# Designing a minibinder against a DUF6894 family protein

The surface covered by this binder combines one face of a helix, a long loop rich in acidic residues, and hydrophobic side chains from neighbouring strands. It belongs to a DUF6894 family protein from Alphaproteobacteria, and the sequence shown may be just one domain of that protein.

Target sequence: MPRFFMHLVDGVDRILDPEGVEMPREAVEGYALRCARDCIAGDVRRGDIDFSYRIEVRDEADRLVHRLEFKDAVTIMTAPRVRPGTASSRSG

Starting binder, 63 residues: SDEEIIRRIRMHLNNGNAFLKFGRKKGVREVMKQALEKLISKLKSKEEKEKYEKEAKELLSKL

This is the structural model for those sequences.
């Protein structure tokens, strides 16, 4: 079973995955998505949204296998639910 | 600044909580303990330092 490392990276700093996890290659994207969403949720519970991180998944040869930006892990909906006649929408 | 240090501490805590959900405890506890202790020691606010020492201790006890 191959081993993949789920590193958190924000362009300045890295929080390295020291152990990695064994999984089939096809499970990597789903696993990374769950990791990102849990990290985002932790910040939401503290009243913050921090999309400055991404997950960089690397294999045992340190090759980049998958990259997931936090902003791409969730959908943000900020438009009012009932707003006929207003065309403007915002993401936020 | 304490704000940037707190941002780093929070992401380590988030990452550790994700590891708990996914059953990844082996080898993670000591690395995370060292990273959290280093960041918390840099905080200037005594109130924030005590807060995050408590949060870190709680998380590490589960890992």
């Amino acid at each position: 079973m191959p081993r993949f490392f789920m590193h958190l990276v924000d362009g300045v700093d890295r929080i390295l995955d020291p152990e990695g996890v064994e999984m089939p290659r096809e499970a990597v994207e789903g696993y990374a998505l769950r990791c990102a969403r849990d990290c985002i949720a932790g910040d939401v519970r503290r009243g913050d949204i921090d999309f400055s991180y991404r997950i960089e998944v690397r294999d045992e040869a340190d090759r980049l296998v998958h990259r997931l930006e936090f902003k791409d892990a969730v959908t943000i909906m900020t438009a009012p639910r009932v707003r006929p006649g207003t065309a403007s929408s915002r993401s936020g | 600044s304490d704000e940037e240090i707190i941002r780093r501490i929070r992401m380590h805590l988030n990452n550790g909580n994700a590891f708990l959900k996914f059953g990844r405890k082996k080898g993670v506890r000591e690395v995370m303990k060292q990273a959290l202790e280093k960041l918390i020691s840099k905080l200037k606010s005594k109130e924030e330092k005590e807060k995050y020492e408590k949060e870190a201790k709680e998380l590490l006890s589960k890992l």

Nothing here has been assayed: all structures and effects on binding are a model's predictions. Each candidate makes two substitutions in the running best, which is initially the starting binder, and is set aside unless it outscores that design.

## Where the first helix meets the target

The candidate with R10S and F22R scores far below the starting binder. Binder Arg10 had formed a salt bridge with target Asp48 while lying near the like-charged Arg46, and binder Phe22 had rested on target Tyr31, Arg34 and Cys35. The candidate has no reliable placement on the target, so the cause is unclear.

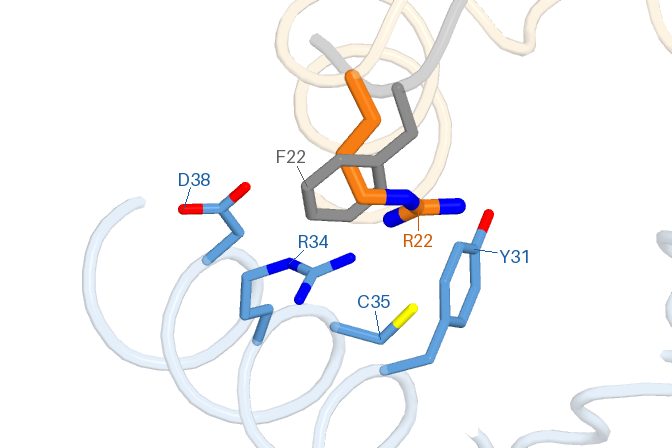
F22R, overlaid on the earlier pose, beside target Tyr31, Arg34, Cys35 and Asp38, with the old side chain gray, the new one orange and target residues blue. The close-ups each come from a single predicted structure, whose polar contacts are dashed; the text goes by what most predictions agree on, which may be fewer bonds.

D2E with N14A is predicted to destabilize the complex severely, leaving its arrangement uncertain. Binder Asp2 has no lasting contact, whereas Asn14 hydrogen-bonds to target Asp43, Arg46 and the Cys39 backbone. Alanine's methyl group cannot make those bonds, so N14A is the likelier cause.

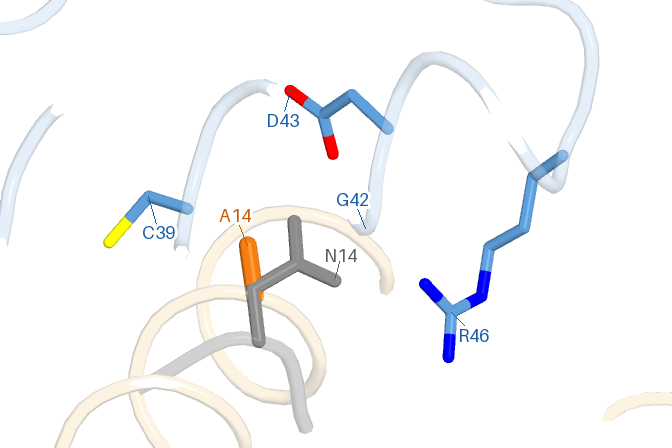
N14A with target Cys39, Gly42, Asp43 and Arg46.

N15V with F22R is expected to enhance affinity, and this candidate becomes the running best. Binder Asn15 touched target Leu8; valine also reaches Ile15, a plausible match for these hydrophobic neighbours. Binder Arg22 keeps phenylalanine's packing partners and adds a salt bridge to target Asp38 and a hydrogen bond to the Arg34 backbone, despite the like charge there. Since F22R also appeared in a poor candidate, context evidently matters.

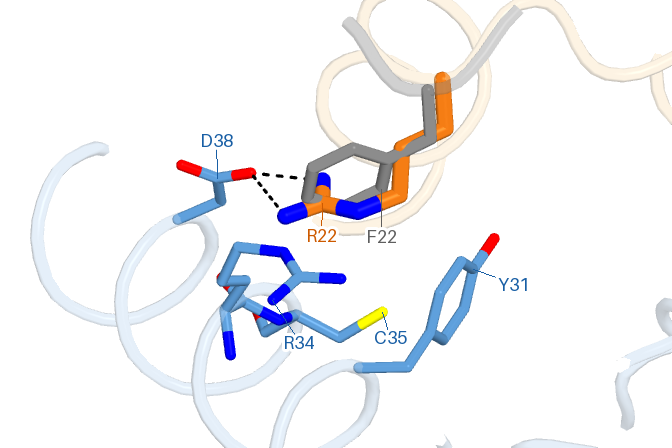
F22R with target Tyr31, Arg34, Cys35 and Asp38.

N14R with R22Y is predicted to be highly damaging, and no dependable complex emerges. Arginine may be too long for the niche that binder Asn14 fills against target Cys39 and Gly42, while tyrosine cannot replace the salt bridge from binder Arg22 to target Asp38.

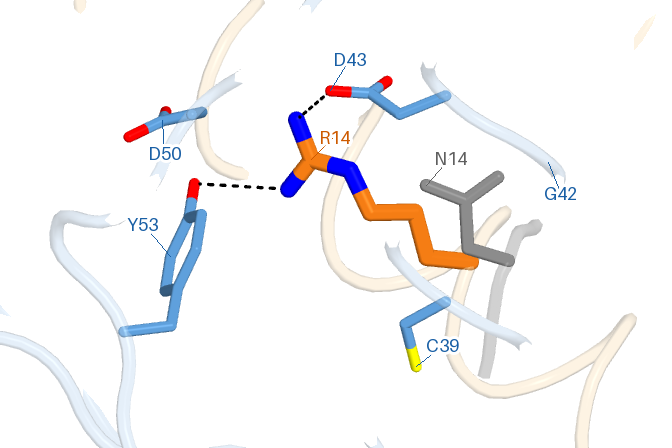
N14R with target Cys39, Gly42, Asp43, Asp50 and Tyr53.

Combining H12L and F19R gives a candidate that scores far below the running best and cannot be placed with confidence. Binder His12 had lain against target Ile15, and Phe19 against target Asp17. Leucine beside isoleucine and arginine beside aspartate both look reasonable, so the contacts do not explain this result.

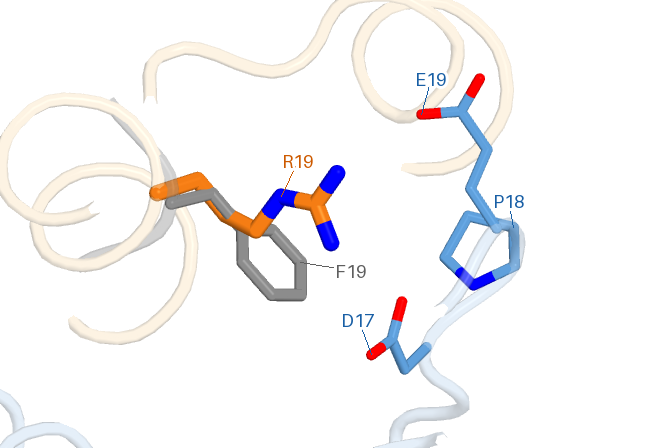
F19R, overlaid on the earlier pose, near target Asp17, Pro18 and Glu19.

R10S with S41P is predicted to stabilize the complex greatly, and both are carried into the new running best. Binder Ser10 still touches target Arg46, giving up the Asp48 salt bridge but removing a likely repulsion. Binder position 41, in the second helix, has no lasting target contact before or after. That helix nevertheless gains contacts: binder Lys26, Glu30 and Val31 now meet target Glu19, Pro18 and Ile15, respectively. Proline may adjust the helix, but neither substitution can be credited alone.

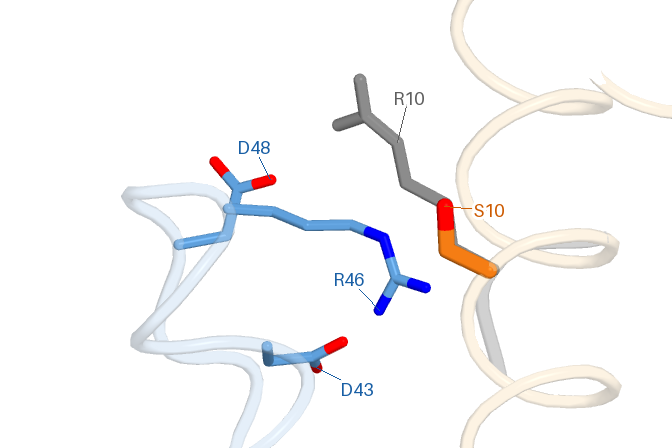
R10S with target Asp43, Arg46 and Asp48.

## Polar contacts and the loop between the helices

S10N with V15E scores below the running best. Binder Asn10 adds a hydrogen bond to target Arg46, and binder Glu15 reaches target Leu8 and Cys39 as well as Ile15. The cost of shielding a carboxylate from water among these nonpolar residues probably outweighs the extra contacts.

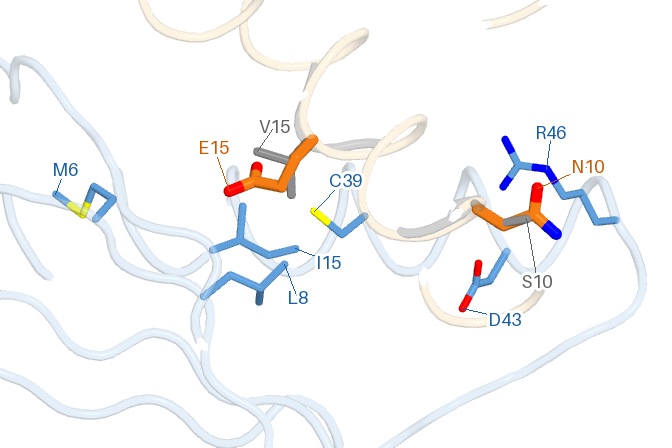
V15E and S10N with target Leu8, Ile15, Cys39, Asp43 and Arg46.

The conservative pair N14Q and R24K is expected to reduce affinity. Binder Gln14, one methylene longer than asparagine, keeps the hydrogen bonds to target Arg46 and the Cys39 backbone but loses the one to Asp43. Binder Lys24 preserves arginine's salt bridge to target Asp17 and its bond to the Gly20 backbone. Position 14 may therefore be the more sensitive, although binder Lys21 also loses its bridge to target Asp38.

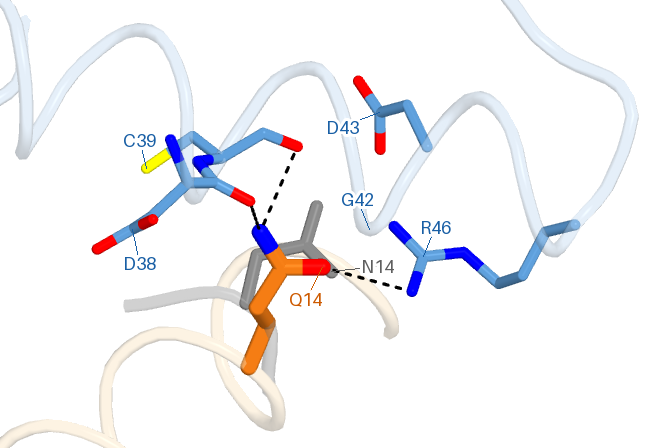
N14Q with target Asp38, Cys39, Gly42, Asp43 and Arg46.

S10Q with R24V is predicted to destabilize the complex markedly. Binder Gln10 touches target Arg46 just as serine did. Valine at binder position 24, short and uncharged, abandons target Asp17 and Gly20, suggesting that the binder's loop needs a long, positive side chain here.

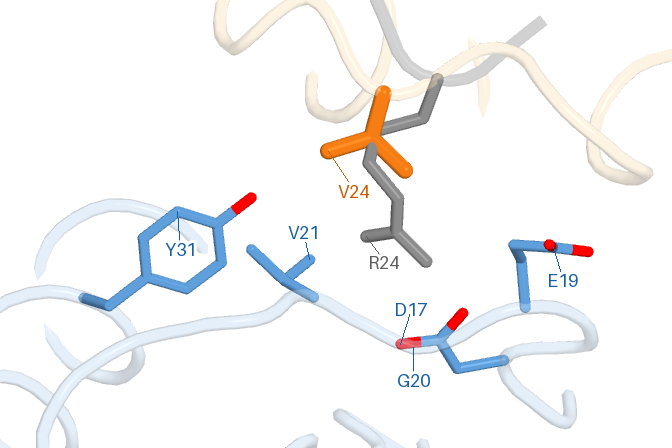
R24V with target Asp17, Glu19, Gly20, Val21 and Tyr31.

H12V and G27V together are predicted to be damaging. Binder Val12 retains histidine's contact with target Ile15, and Val27 presses on target Pro18 and Glu19, where glycine only grazed the proline. However, binder Phe19 parts from target Asp17 and binder Val31 from target Ile15, so the added bulk may displace neighbouring contacts.

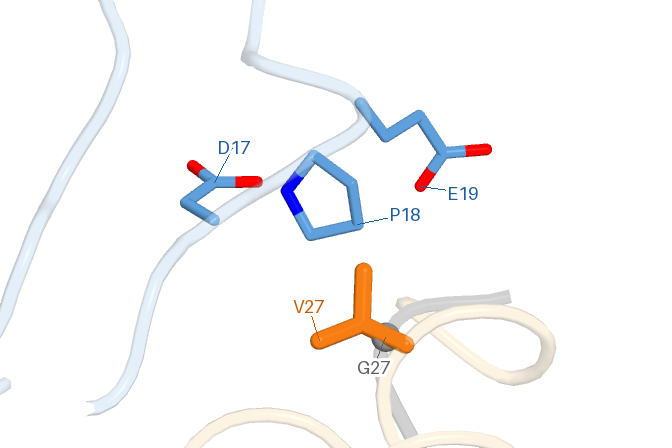
G27V with target Asp17, Pro18 and Glu19.

## The length of the first helix

The candidate carrying L13P and R22T scores far below the running best, with no trustworthy binding geometry. Binder Leu13 only brushed target Arg46, but proline lacks a backbone NH and probably distorts the helix beside Asn14. Threonine also lacks the reach and charge with which binder Arg22 engaged target Tyr31, Cys35 and Asp38.

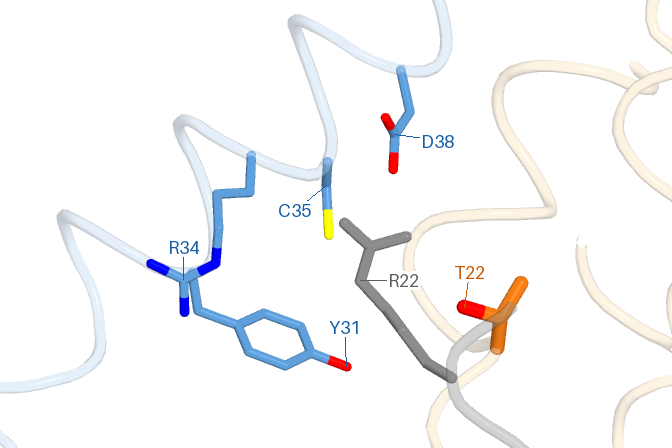
R22T, overlaid on the earlier pose, with target Tyr31, Arg34, Cys35 and Asp38.

R8Q with V15D is expected to reduce affinity sharply, and the binder's position becomes uncertain. Neutral glutamine cannot keep the salt bridges from binder Arg8 to target Asp10 and Asp13. Aspartate at binder position 15 would bring a charge beside target Ile15, probably incurring the same penalty as glutamate.

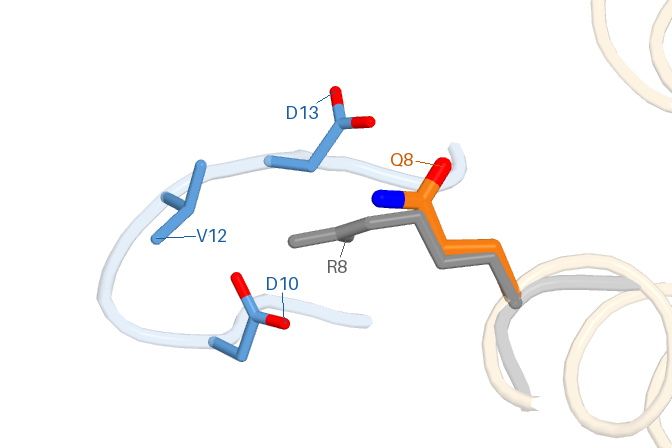
R8Q, overlaid on the earlier pose, with target Asp10, Val12 and Asp13.

M11R with R22N is predicted to be severely damaging. Binder Met11 nestles among target Leu8, Ile15, Cys39, Tyr53 and Phe70. Arginine keeps these partners except Ile15 and gains a salt bridge to target Asp43 and a bond to the Asp50 backbone, which may not repay placing a charge in a hydrophobic pocket. Meanwhile, binder Asn22 scarcely reaches target Tyr31 and loses Cys35 and Asp38.

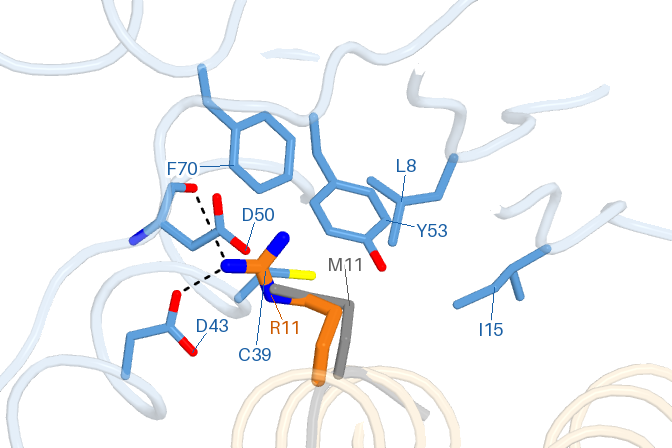
M11R with target Leu8, Ile15, Cys39, Asp43, Asp50, Tyr53 and Phe70.

## The acidic rim of the site

R24E with E30Q is predicted to destabilize the complex substantially. Binder Gln30 keeps glutamate's contact with target Pro18 and adds a hydrogen bond to the Leu16 backbone. Binder Glu24, however, trades a salt bridge for a negative charge near target Asp17 and Glu19, making repulsion the likely explanation.

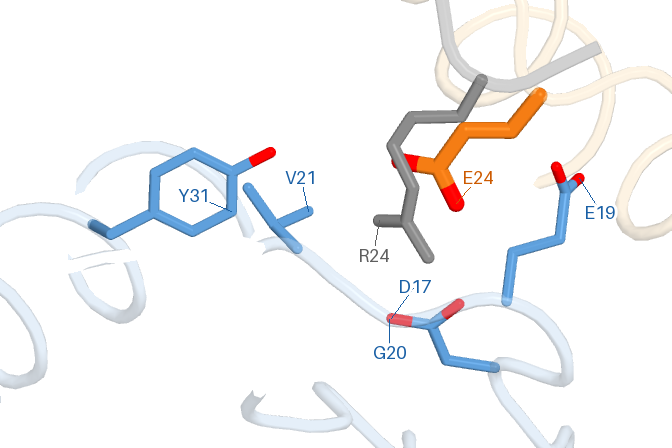
R24E with target Asp17, Glu19, Gly20, Val21 and Tyr31.

With R8P and K21H, the binder scores below the running best. Its Pro8 only skims target Asp13 and Tyr53, and its His21 makes no lasting contact. The salt bridges to target Asp10, Asp13 and Asp38 from these positions vanish, and proline may also strain the helix.

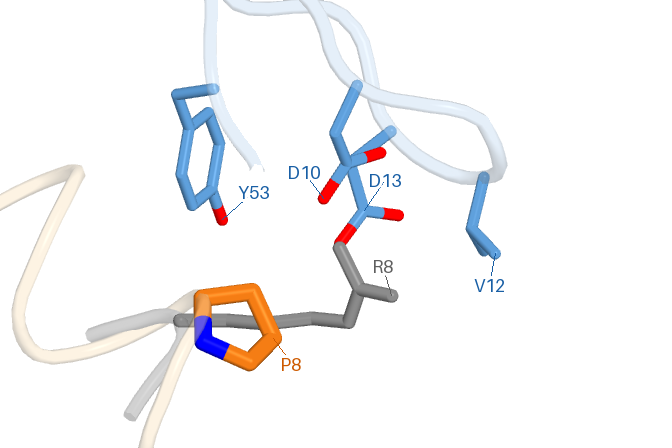
R8P with target Asp10, Val12, Asp13 and Tyr53.

R8F with V31A is expected to reduce affinity. Binder Phe8 lies against target Asp13 but cannot form arginine's salt bridges, and the smaller binder Ala31 no longer reaches target Ile15. Either loss could contribute.

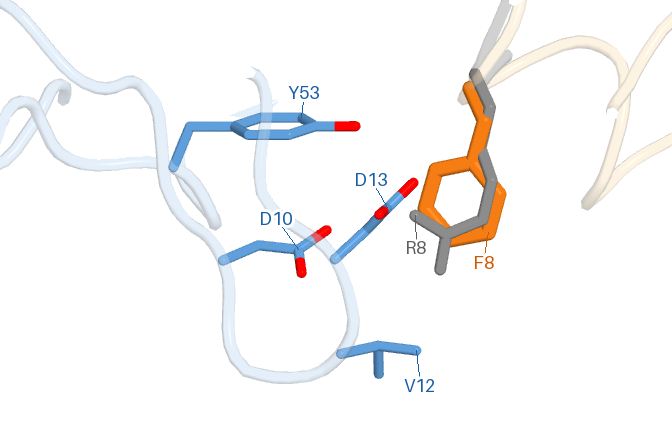
R8F with target Asp10, Val12, Asp13 and Tyr53.

Substituting K21L and R22F is predicted to be strongly damaging. Binder Phe22 covers target Tyr31, Arg34 and Cys35, but neither it nor Leu21 can pair with the charge of target Asp38. Binder Lys26, Glu30 and Val31 also lose their contacts. New interactions from binder Arg7 to target Asp10, Ser52 and Tyr53 apparently fail to compensate.

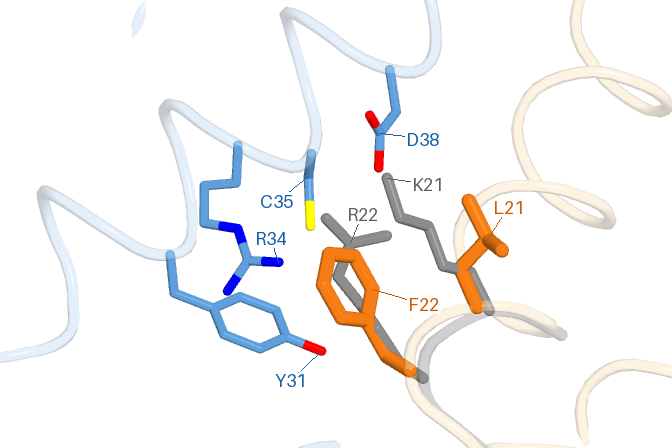
R22F and K21L with target Tyr31, Arg34, Cys35 and Asp38.

F19I with R22F scores far below the running best. Binder Ile19 loses the hold that the aromatic ring had on target Asp17 and Pro18. Binder Phe22 still rests on target Tyr31 and Cys35 but forfeits the Asp38 salt bridge, and binder Arg24 slips off target Gly20. Hydrophobic character alone seems insufficient here.

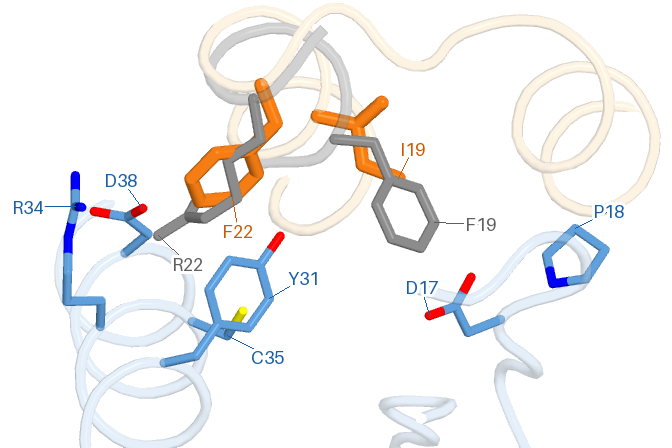
R22F and F19I with target Asp17, Pro18, Tyr31, Arg34, Cys35 and Asp38.

## The interface as a whole

The best design overall carries R10S, N15V, F22R and S41P. It scores far above the starting binder, and its interface is predicted with confidence.

Final binder: SDEEIIRRISMHLNVGNAFLKRGRKKGVREVMKQALEKLIPKLKSKEEKEKYEKEAKELLSKL

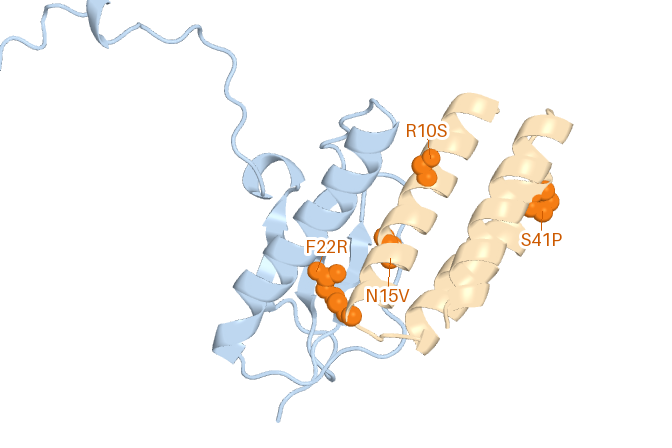
The whole final complex, with the target pale blue, the binder pale orange and side chains that differ from the start as orange spheres.

Because substitutions come in pairs, preferences at single positions are inferences. At the centre, the predictions favor nonpolar side chains: binder Met11 in the pocket lined by target Leu8, Ile15, Cys39, Tyr53 and Phe70, and binder Val15 and Val31 against target Ile15. Beside them, binder Asn14 appears to have the length and polarity needed to link target Cys39, Asp43 and Arg46. Small, neutral Ser10 is favored next to target Arg46, in a design that also carries Pro41.

Around the rim, the predictions favor long, positive side chains facing the target's aspartates: binder Arg8 for Asp10 and Asp13, Lys21 and Arg22 for Asp38, and Arg24 for Asp17. An aromatic ring at binder position 19 suits target Asp17 and Pro18. They disfavor charges at binder positions 11 and 15, resizing Asn14, neutralizing or reversing the rim's positive charges, and placing proline in the first helix.